User: The target is the probable chemoreceptor glutamine deamidase CheD from Fulvivirga.

Target sequence: MLVSAWMNTDYFLKPGELIVTKNPIHITTILGSCISVSLFDPVLKLGGMNHYMLPFWNGRDQNPFKYGNCAIKALIKRMVNNGAVHDRIIAGVYGGAFSSNSVFKIGHQNAMIAQEVLHEQGIKIHEQNVGGRYGRKIRFSVSTNEVIINYLN

Starting minibinder: EDFWDIIERAFRGYYRDDKSMRRYMRFLRADFREFVEELRRRGGVPSEKSVLVQFFRDVVKELEEARREGDNDDFYRLFQRILEAIERQ

The predicted pose of the binder on its target:
């Protein structure tokens, strides 16, 4: 009972960060036009999540994890380096909101790169909650792969 | 000089490799195409310059608002430079 209370800590994931852990924590993040990708190995109960802002790294920025094409590959690599079996990994994709009055859709671009990279890497997407007008606060359970989504009006 | 040549040159200066630049240009052209279709539904498409200026003004505004989520200053300034270059053409 007391040990499980300690294991229910939340980690707030910032843009350009990624985390992989077996610790039974929750990862929380806030998404406007940004995307978070969750990865999960259901056998190991190993989970990870990233938070990227833009679809393609320019080759110059010092933090490539701000960019979907780099951040997703890095998250997959870190899962495998922590013992995940590639064929068991399943993904969730969250975020990518944009203004209803905007013709430029950075959120849509970010969602498209997630679909492209995960497909190229042979990783099945089991859940998507992308697009629309509202930002999201999400809470990802590393040990269960459960995601709770609260829209920000 | 063609407006899309100006735009592509700016992105070529931003991206270290052509492959990444061309993948992003495909995304940008798709968004622009949707913008033009929306204008057509509303009763008309202005001159190419006018459409591009409005499109890039909207991009700059969206990126300015997205800065609250994290640092995108280099990308934001790229679009500001493109808008300025189109306006001067």
């Amino acid at each position: 009972m007391l040990v499980s209370a300690w294991m229910n800590t939340d980690y707030f994931l910032k843009p350009g960060e990624l985390i992989v852990t077996k610790n039974p924590i929750h990862i929380t993040t806030i998404l406007g036009s940004c995307i978070s990708v969750s990865l999960f190995d259901p056998v190991l109960k190993l989970g990870g999540m990233n938070h990227y802002m833009l679809p393609f790294w320019n080759g110059r920025d010092q933090n490539p994890f701000k960019y979907g094409n780099c951040a997703i590959k890095a998250l997959i690599k870190r899962m495998v380096n922590n013992g995940a079996v590639h064929d068991r990994i399943i993904a969730g994709v969250y975020g990518g909101a944009f203004s209803s009055n905007s013709v430029f859709k950075i959120g849509h671009q970010n969602a498209m790169i997630a679909q492209e990279v995960l497909h190229e890497q042979g990783i099945k997407i089991h859940e998507q909650n992308v697009g629309g007008r509202y930002g999201r606060k999400i809470r990802f359970s590393v040990s269960t792969n459960e995601v709770i989504i609260n829209y920000l009006n | 000089e063609d407006f899309w040549d100006i735009i592509e040159r700016a992105f070529r200066g931003y991206y270290r490799d052509d492959k990444s630049m061309r993948r992003y240009m495909r995304f940008l052209r798709a968004d622009f195409r949707e913008f033009v279709e929306e204008l057509r539904r509303r009763g008309g498409v202005p001159s190419e310059k006018s459409v591009l200026v409005q499109f890039f003004r909207d991009v700059v505004k969206e990126l300015e608002e997205a800065r609250r989520e994290g640092d995108n200053d280099d990308f934001y300034r790229l679009f500001q430079r493109i808008l300025e270059a189109i306006e001067r053409q």

All complexes here are modeled, so structures and binding outcomes alike are predictions rather than measurements.

What does N72->Y do in the binder?

Model: N72, in a loop, only grazes the target's M53 and L54. The swap is predicted to be advantageous, and this candidate becomes the parent. Y72 packs against both residues and hydrogen bonds to the M53 backbone. The larger ring probably fills hydrophobic space that asparagine leaves open, outweighing losses such as the binder's E69 letting go of the target's C34.

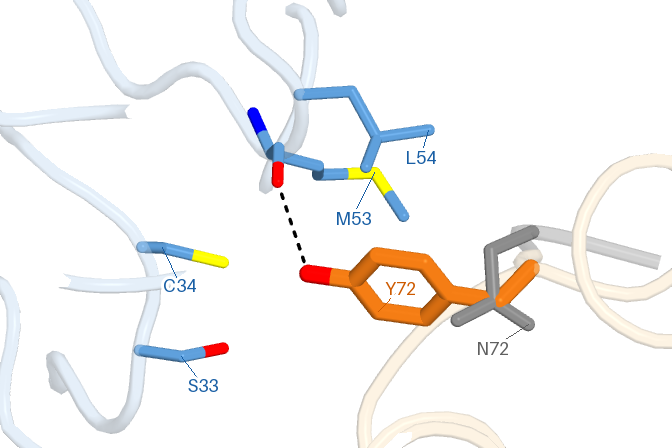
N72->Y near target S33, C34, M53 and L54, with the old side chain gray, the new one orange and target residues blue. In every panel, a dashed line is a polar contact in that particular model; the discussion ignores those that don't recur across predictions.

User: What about R16->E?

Model: The binder's loop residue R16 pairs backbones with target N58 and contacts G59, with its positive charge close to R60. The swap is predicted to be neutral, so the parent stays. E16 keeps the backbone pairing and forms a salt bridge with R60. Charge may matter less here than the main chain does.

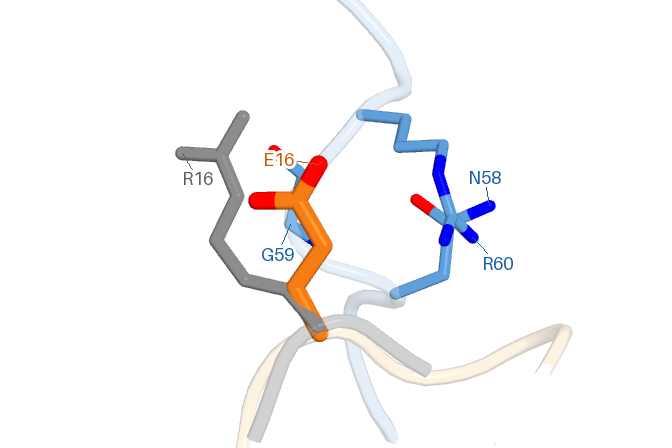
R16->E with target N58, G59 and R60.

User: How does Y14->V fare?

Model: Y14, in the binder's first helix, rests on target N58, and its backbone hydrogen bonds to R60. This candidate scores far below the parent. V14 still touches N58, but the bond to R60 is gone. A short, branched side chain may fail to hold the helix end in position against this target loop.

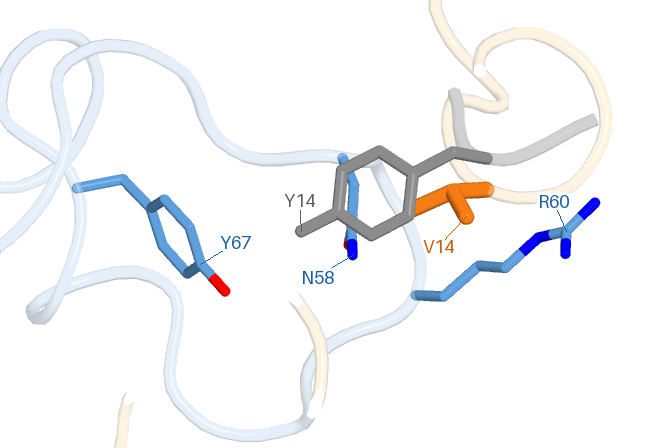
Y14->V with target N58, R60 and Y67.

User: And L63->F?

Model: L63, in the binder's third helix, lies against target I106. Phenylalanine is predicted to be tolerated, with no gain, and is not kept. F63 reaches F104 as well as I106, while the binder's E62 loses its packing on both. The ring seems to redistribute contact more than add to it.

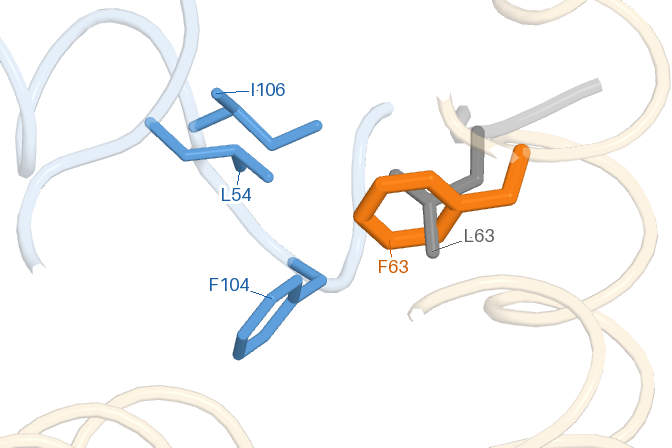
L63->F with target L54, F104 and I106.

User: What happens with R23->V?

Model: From the binder's second helix, R23 packs on target F56 and forms a salt bridge with E116. The candidate scores about level with the parent, which stays. V23 retains the F56 contact without the salt bridge, suggesting that the charge pair is dispensable.

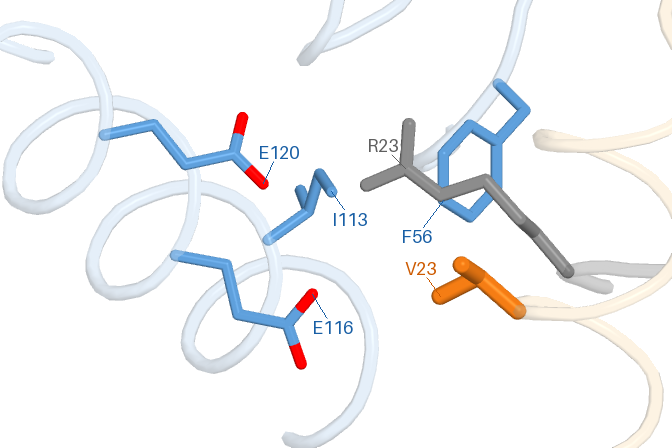
R23->V with target F56, I113, E116 and E120.

User: What is predicted for G13->E?

Model: G13, in the binder's first helix, makes only glancing contact with target R60 in the parent. The swap is predicted to be beneficial and is carried forward alongside Y72. The backbone of E13 hydrogen bonds to R60, as G13 does in the starting model. Elsewhere, binder Y24 and D58 pick up target F104 and V103, while contacts with I106 fade. The glutamate side chain has no clear partner, so it may help by steadying the helix, which glycine does poorly.

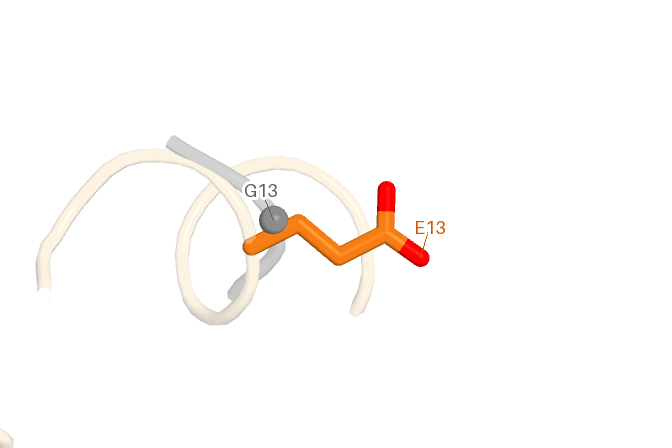
G13->E, with no target residue close enough to be drawn.

User: How about F27->D?

Model: F27, in the binder's second helix, sits against target P55, F56, Q109 and M112. The prediction is that aspartate is damaging, and the parent stands. D27 makes no lasting contact with the target, and binder L63 loses F104. A short, charged side chain probably cannot replace a ring on this largely nonpolar patch.

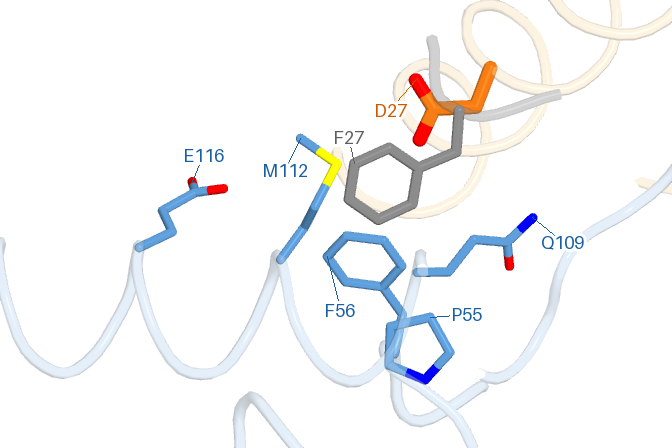
F27->D with target P55, F56, Q109, M112 and E116.

User: What does E34->K do?

Model: E34, further along the binder's second helix, just brushes target K105. The charge reversal is predicted to be neutral and is not adopted. K34 leans on V103, while binder F55 and D58 lose that residue and E62 and L63 regain I106. These shifts may roughly cancel.

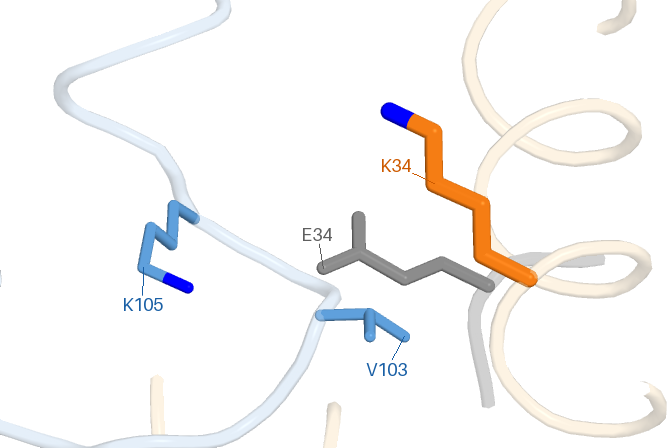
E34->K with target V103 and K105.

User: And E34->D?

Model: The parent still has E34, with its faint contact to target K105. This candidate scores neither above nor below it, so E34 stays. D34 forms a salt bridge with K105, but since lysine does about as well, charge at this position appears to count for little.

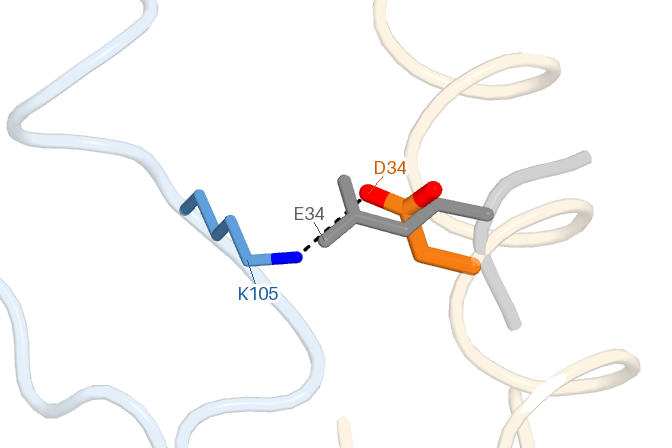
E34->D with target K105.

User: How does F75->Y compare?

Model: F75, in the binder's fourth helix, packs against target L54 and F104. Tyrosine is predicted to be deleterious and is dropped. Y75 touches the same residues, so the contacts alone do not explain the result. One possibility is that its hydroxyl is costly to bury in a hydrophobic spot.

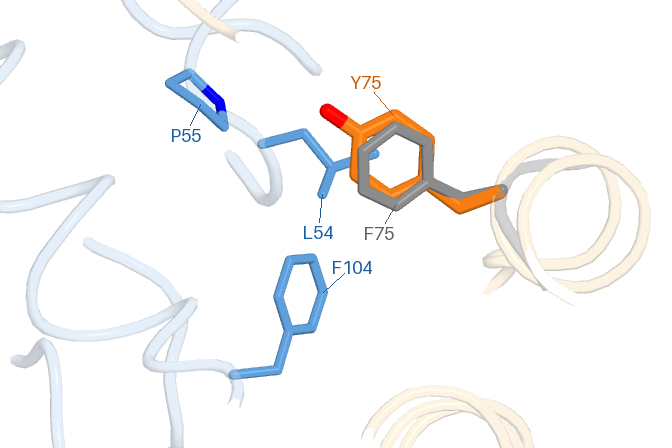
F75->Y with target L54, P55 and F104.

User: What about F35->Y?

Model: F35, in the binder's second helix, rests on target V103. The swap is predicted to be tolerated, leaving the parent unchanged. Y35 holds the same contact, and its hydroxyl presumably has room or access to water.

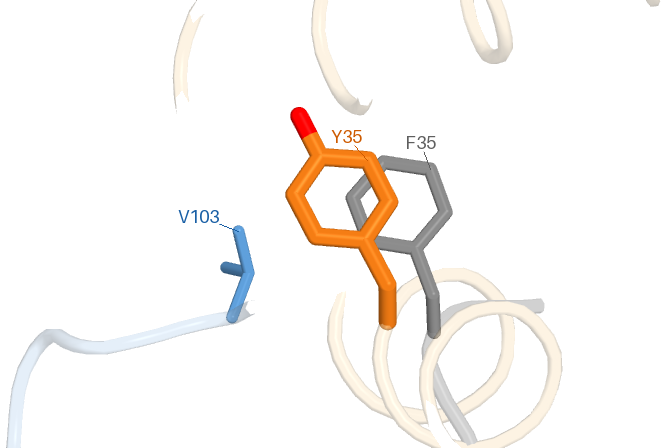
F35->Y with target V103.

User: What comes of R16->Y?

Model: In the current parent, R16 pairs backbones with target N58 and lies against the like-charged R60. The candidate scores below the parent and is set aside. Y16 keeps the pairing and packs on W57, N58 and G59, but leaves R60. Binder E13 also loses its bond to R60, and Y24 its contact with F104. The ring may shift the binder's loop enough to disturb these.

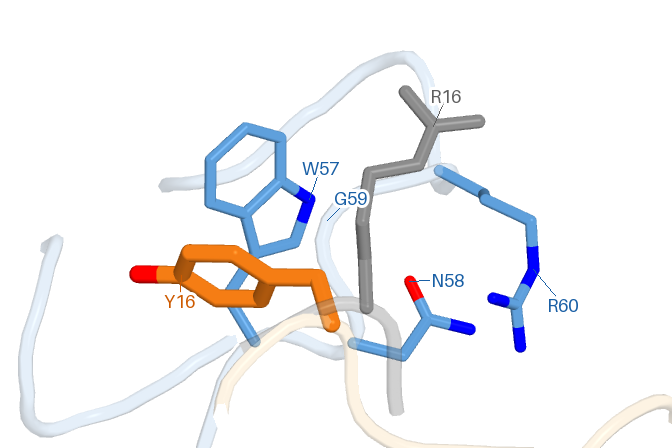
R16->Y with target W57, N58, G59 and R60.

User: And R16->V?

Model: This again replaces the arginine that pairs with target N58 and touches R60. Valine is predicted to be neutral, and the parent stays. V16 preserves the backbone pairing and packs on G59 and R60, while binder Y72 gains I106. The position seems to accept varied side chains provided the contacts around R60 survive.

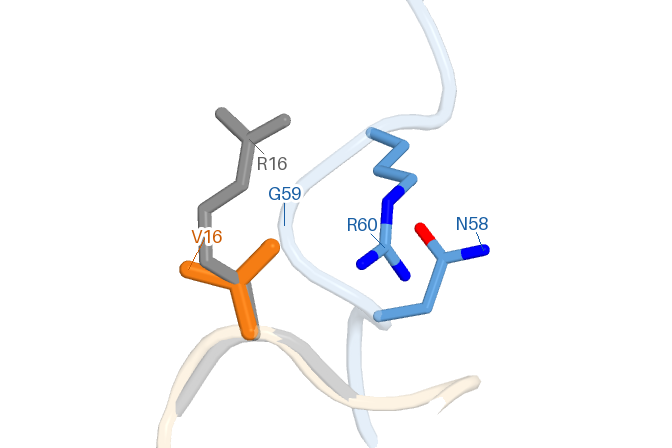
R16->V with target N58, G59 and R60.

User: What does F75->R do?

Model: The binder's F75 spans target L54 and F104. Arginine is predicted to be damaging, so F75 remains. R75 keeps only L54. Binder L63 also loses F104, and E62 its hydrogen bond to that residue's backbone, although both gain I106. Together with the tyrosine result, this suggests that the site disfavors polar groups.

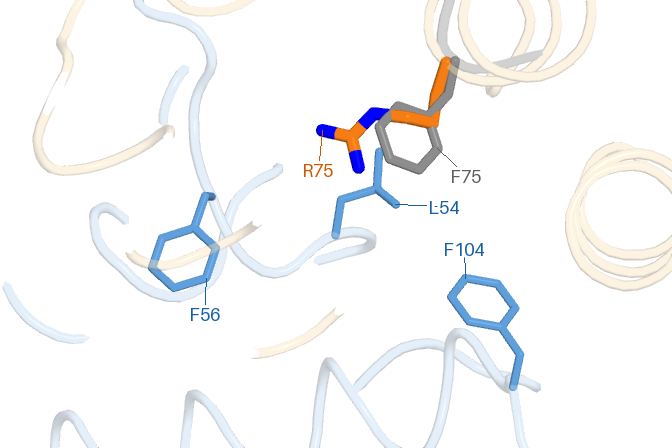
F75->R with target L54, F56 and F104.

User: How does R16->E fare on the parent that carries E13?

Model: R16 has its backbone bond to target N58 and its charge beside R60. Once more the swap is predicted to be neutral and is not kept. E16 holds N58, packs on G59 and R60, and forms the salt bridge with R60. That pair may be too exposed to water to add much.

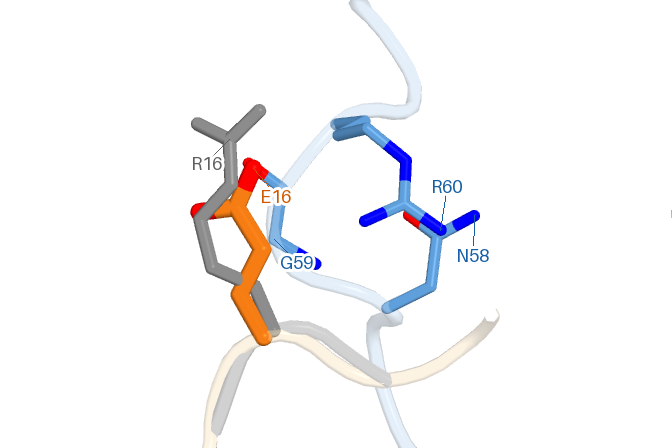
R16->E with target N58, G59 and R60.

User: What about F79->L?

Model: F79, in the binder's fourth helix, touches target F104. This candidate scores above the parent and takes its place. L79 has no persistent target contact, so the contacts do not account for the gain. The smaller side chain might ease crowding near F104 or fit the binder's own core better.

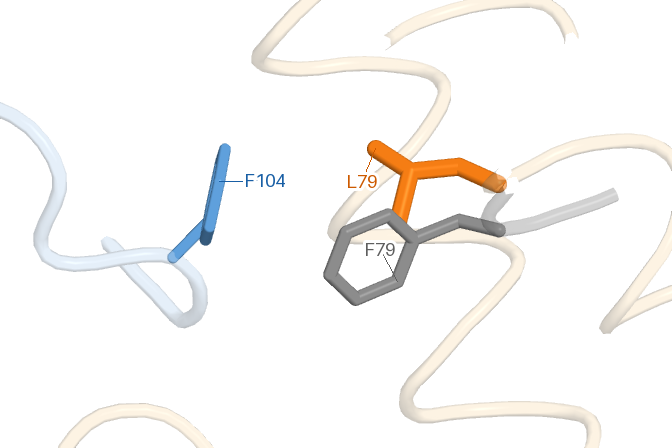
F79->L with target F104.

User: And D58->L?

Model: D58, in the binder's third helix, lies against target V103. The swap is predicted to be advantageous and is carried forward. L58 packs on the same valine, so the likely difference is chemical: a hydrophobic side chain now meets a hydrophobic partner in place of a carboxylate that prefers water. Leucine also favors a helix more than aspartate does.

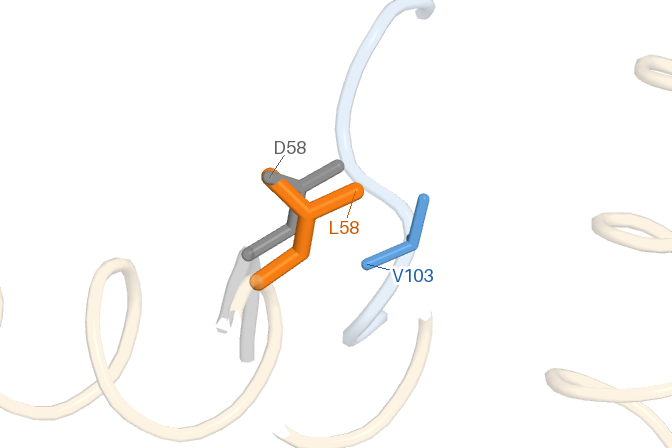
D58->L with target V103.

User: Which design is best overall, and what does this target want from a binder?

Model: The best carries G13->E/D58->L/N72->Y/F79->L. It is predicted to score far above the starting design, and its modeled interface is confident.

Final sequence: EDFWDIIERAFREYYRDDKSMRRYMRFLRADFREFVEELRRRGGVPSEKSVLVQFFRLVVKELEEARREGDYDDFYRLLQRILEAIERQ

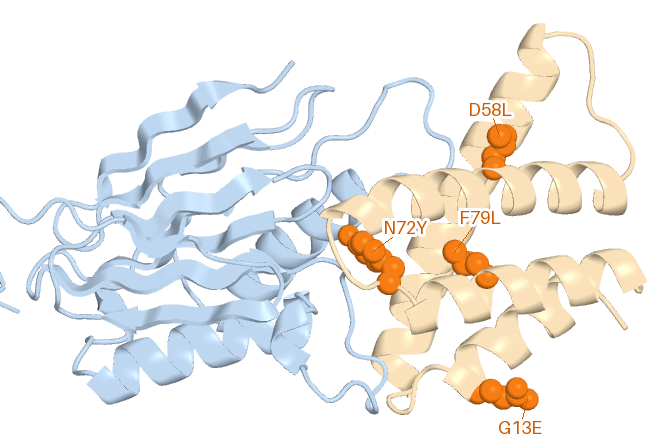
The final complex, with the target pale blue, the binder pale orange and the side chains that differ from the start as orange spheres.

The predictions favor hydrophobic cover for two target loops. Along the target's M53 to F56 stretch, they prefer binder Y72 on M53 and L54, F75 between L54 and F104, and F27 across P55, F56 and the neighboring helix at Q109 and M112. Around target V103 and F104, they favor leucine at binder 58 and, just off the interface, leucine over phenylalanine at 79. Binder 35 accepts phenylalanine or tyrosine, and 63 leucine or phenylalanine.

At target N58 and R60, the predictions favor preserving the backbone hydrogen bonds from binder 13, 14 and 16, with glutamate over glycine at 13 and tyrosine at 14. Binder Y24 and D31 also hydrogen bond to target Q109 in the model, though no swap tests them.

Making or breaking salt bridges at binder 16, 23 and 34 changes little in these models. The predictions argue against aspartate at 27, a hydroxyl or positive charge at 75, tyrosine at 16 and, most strongly, valine in place of Y14.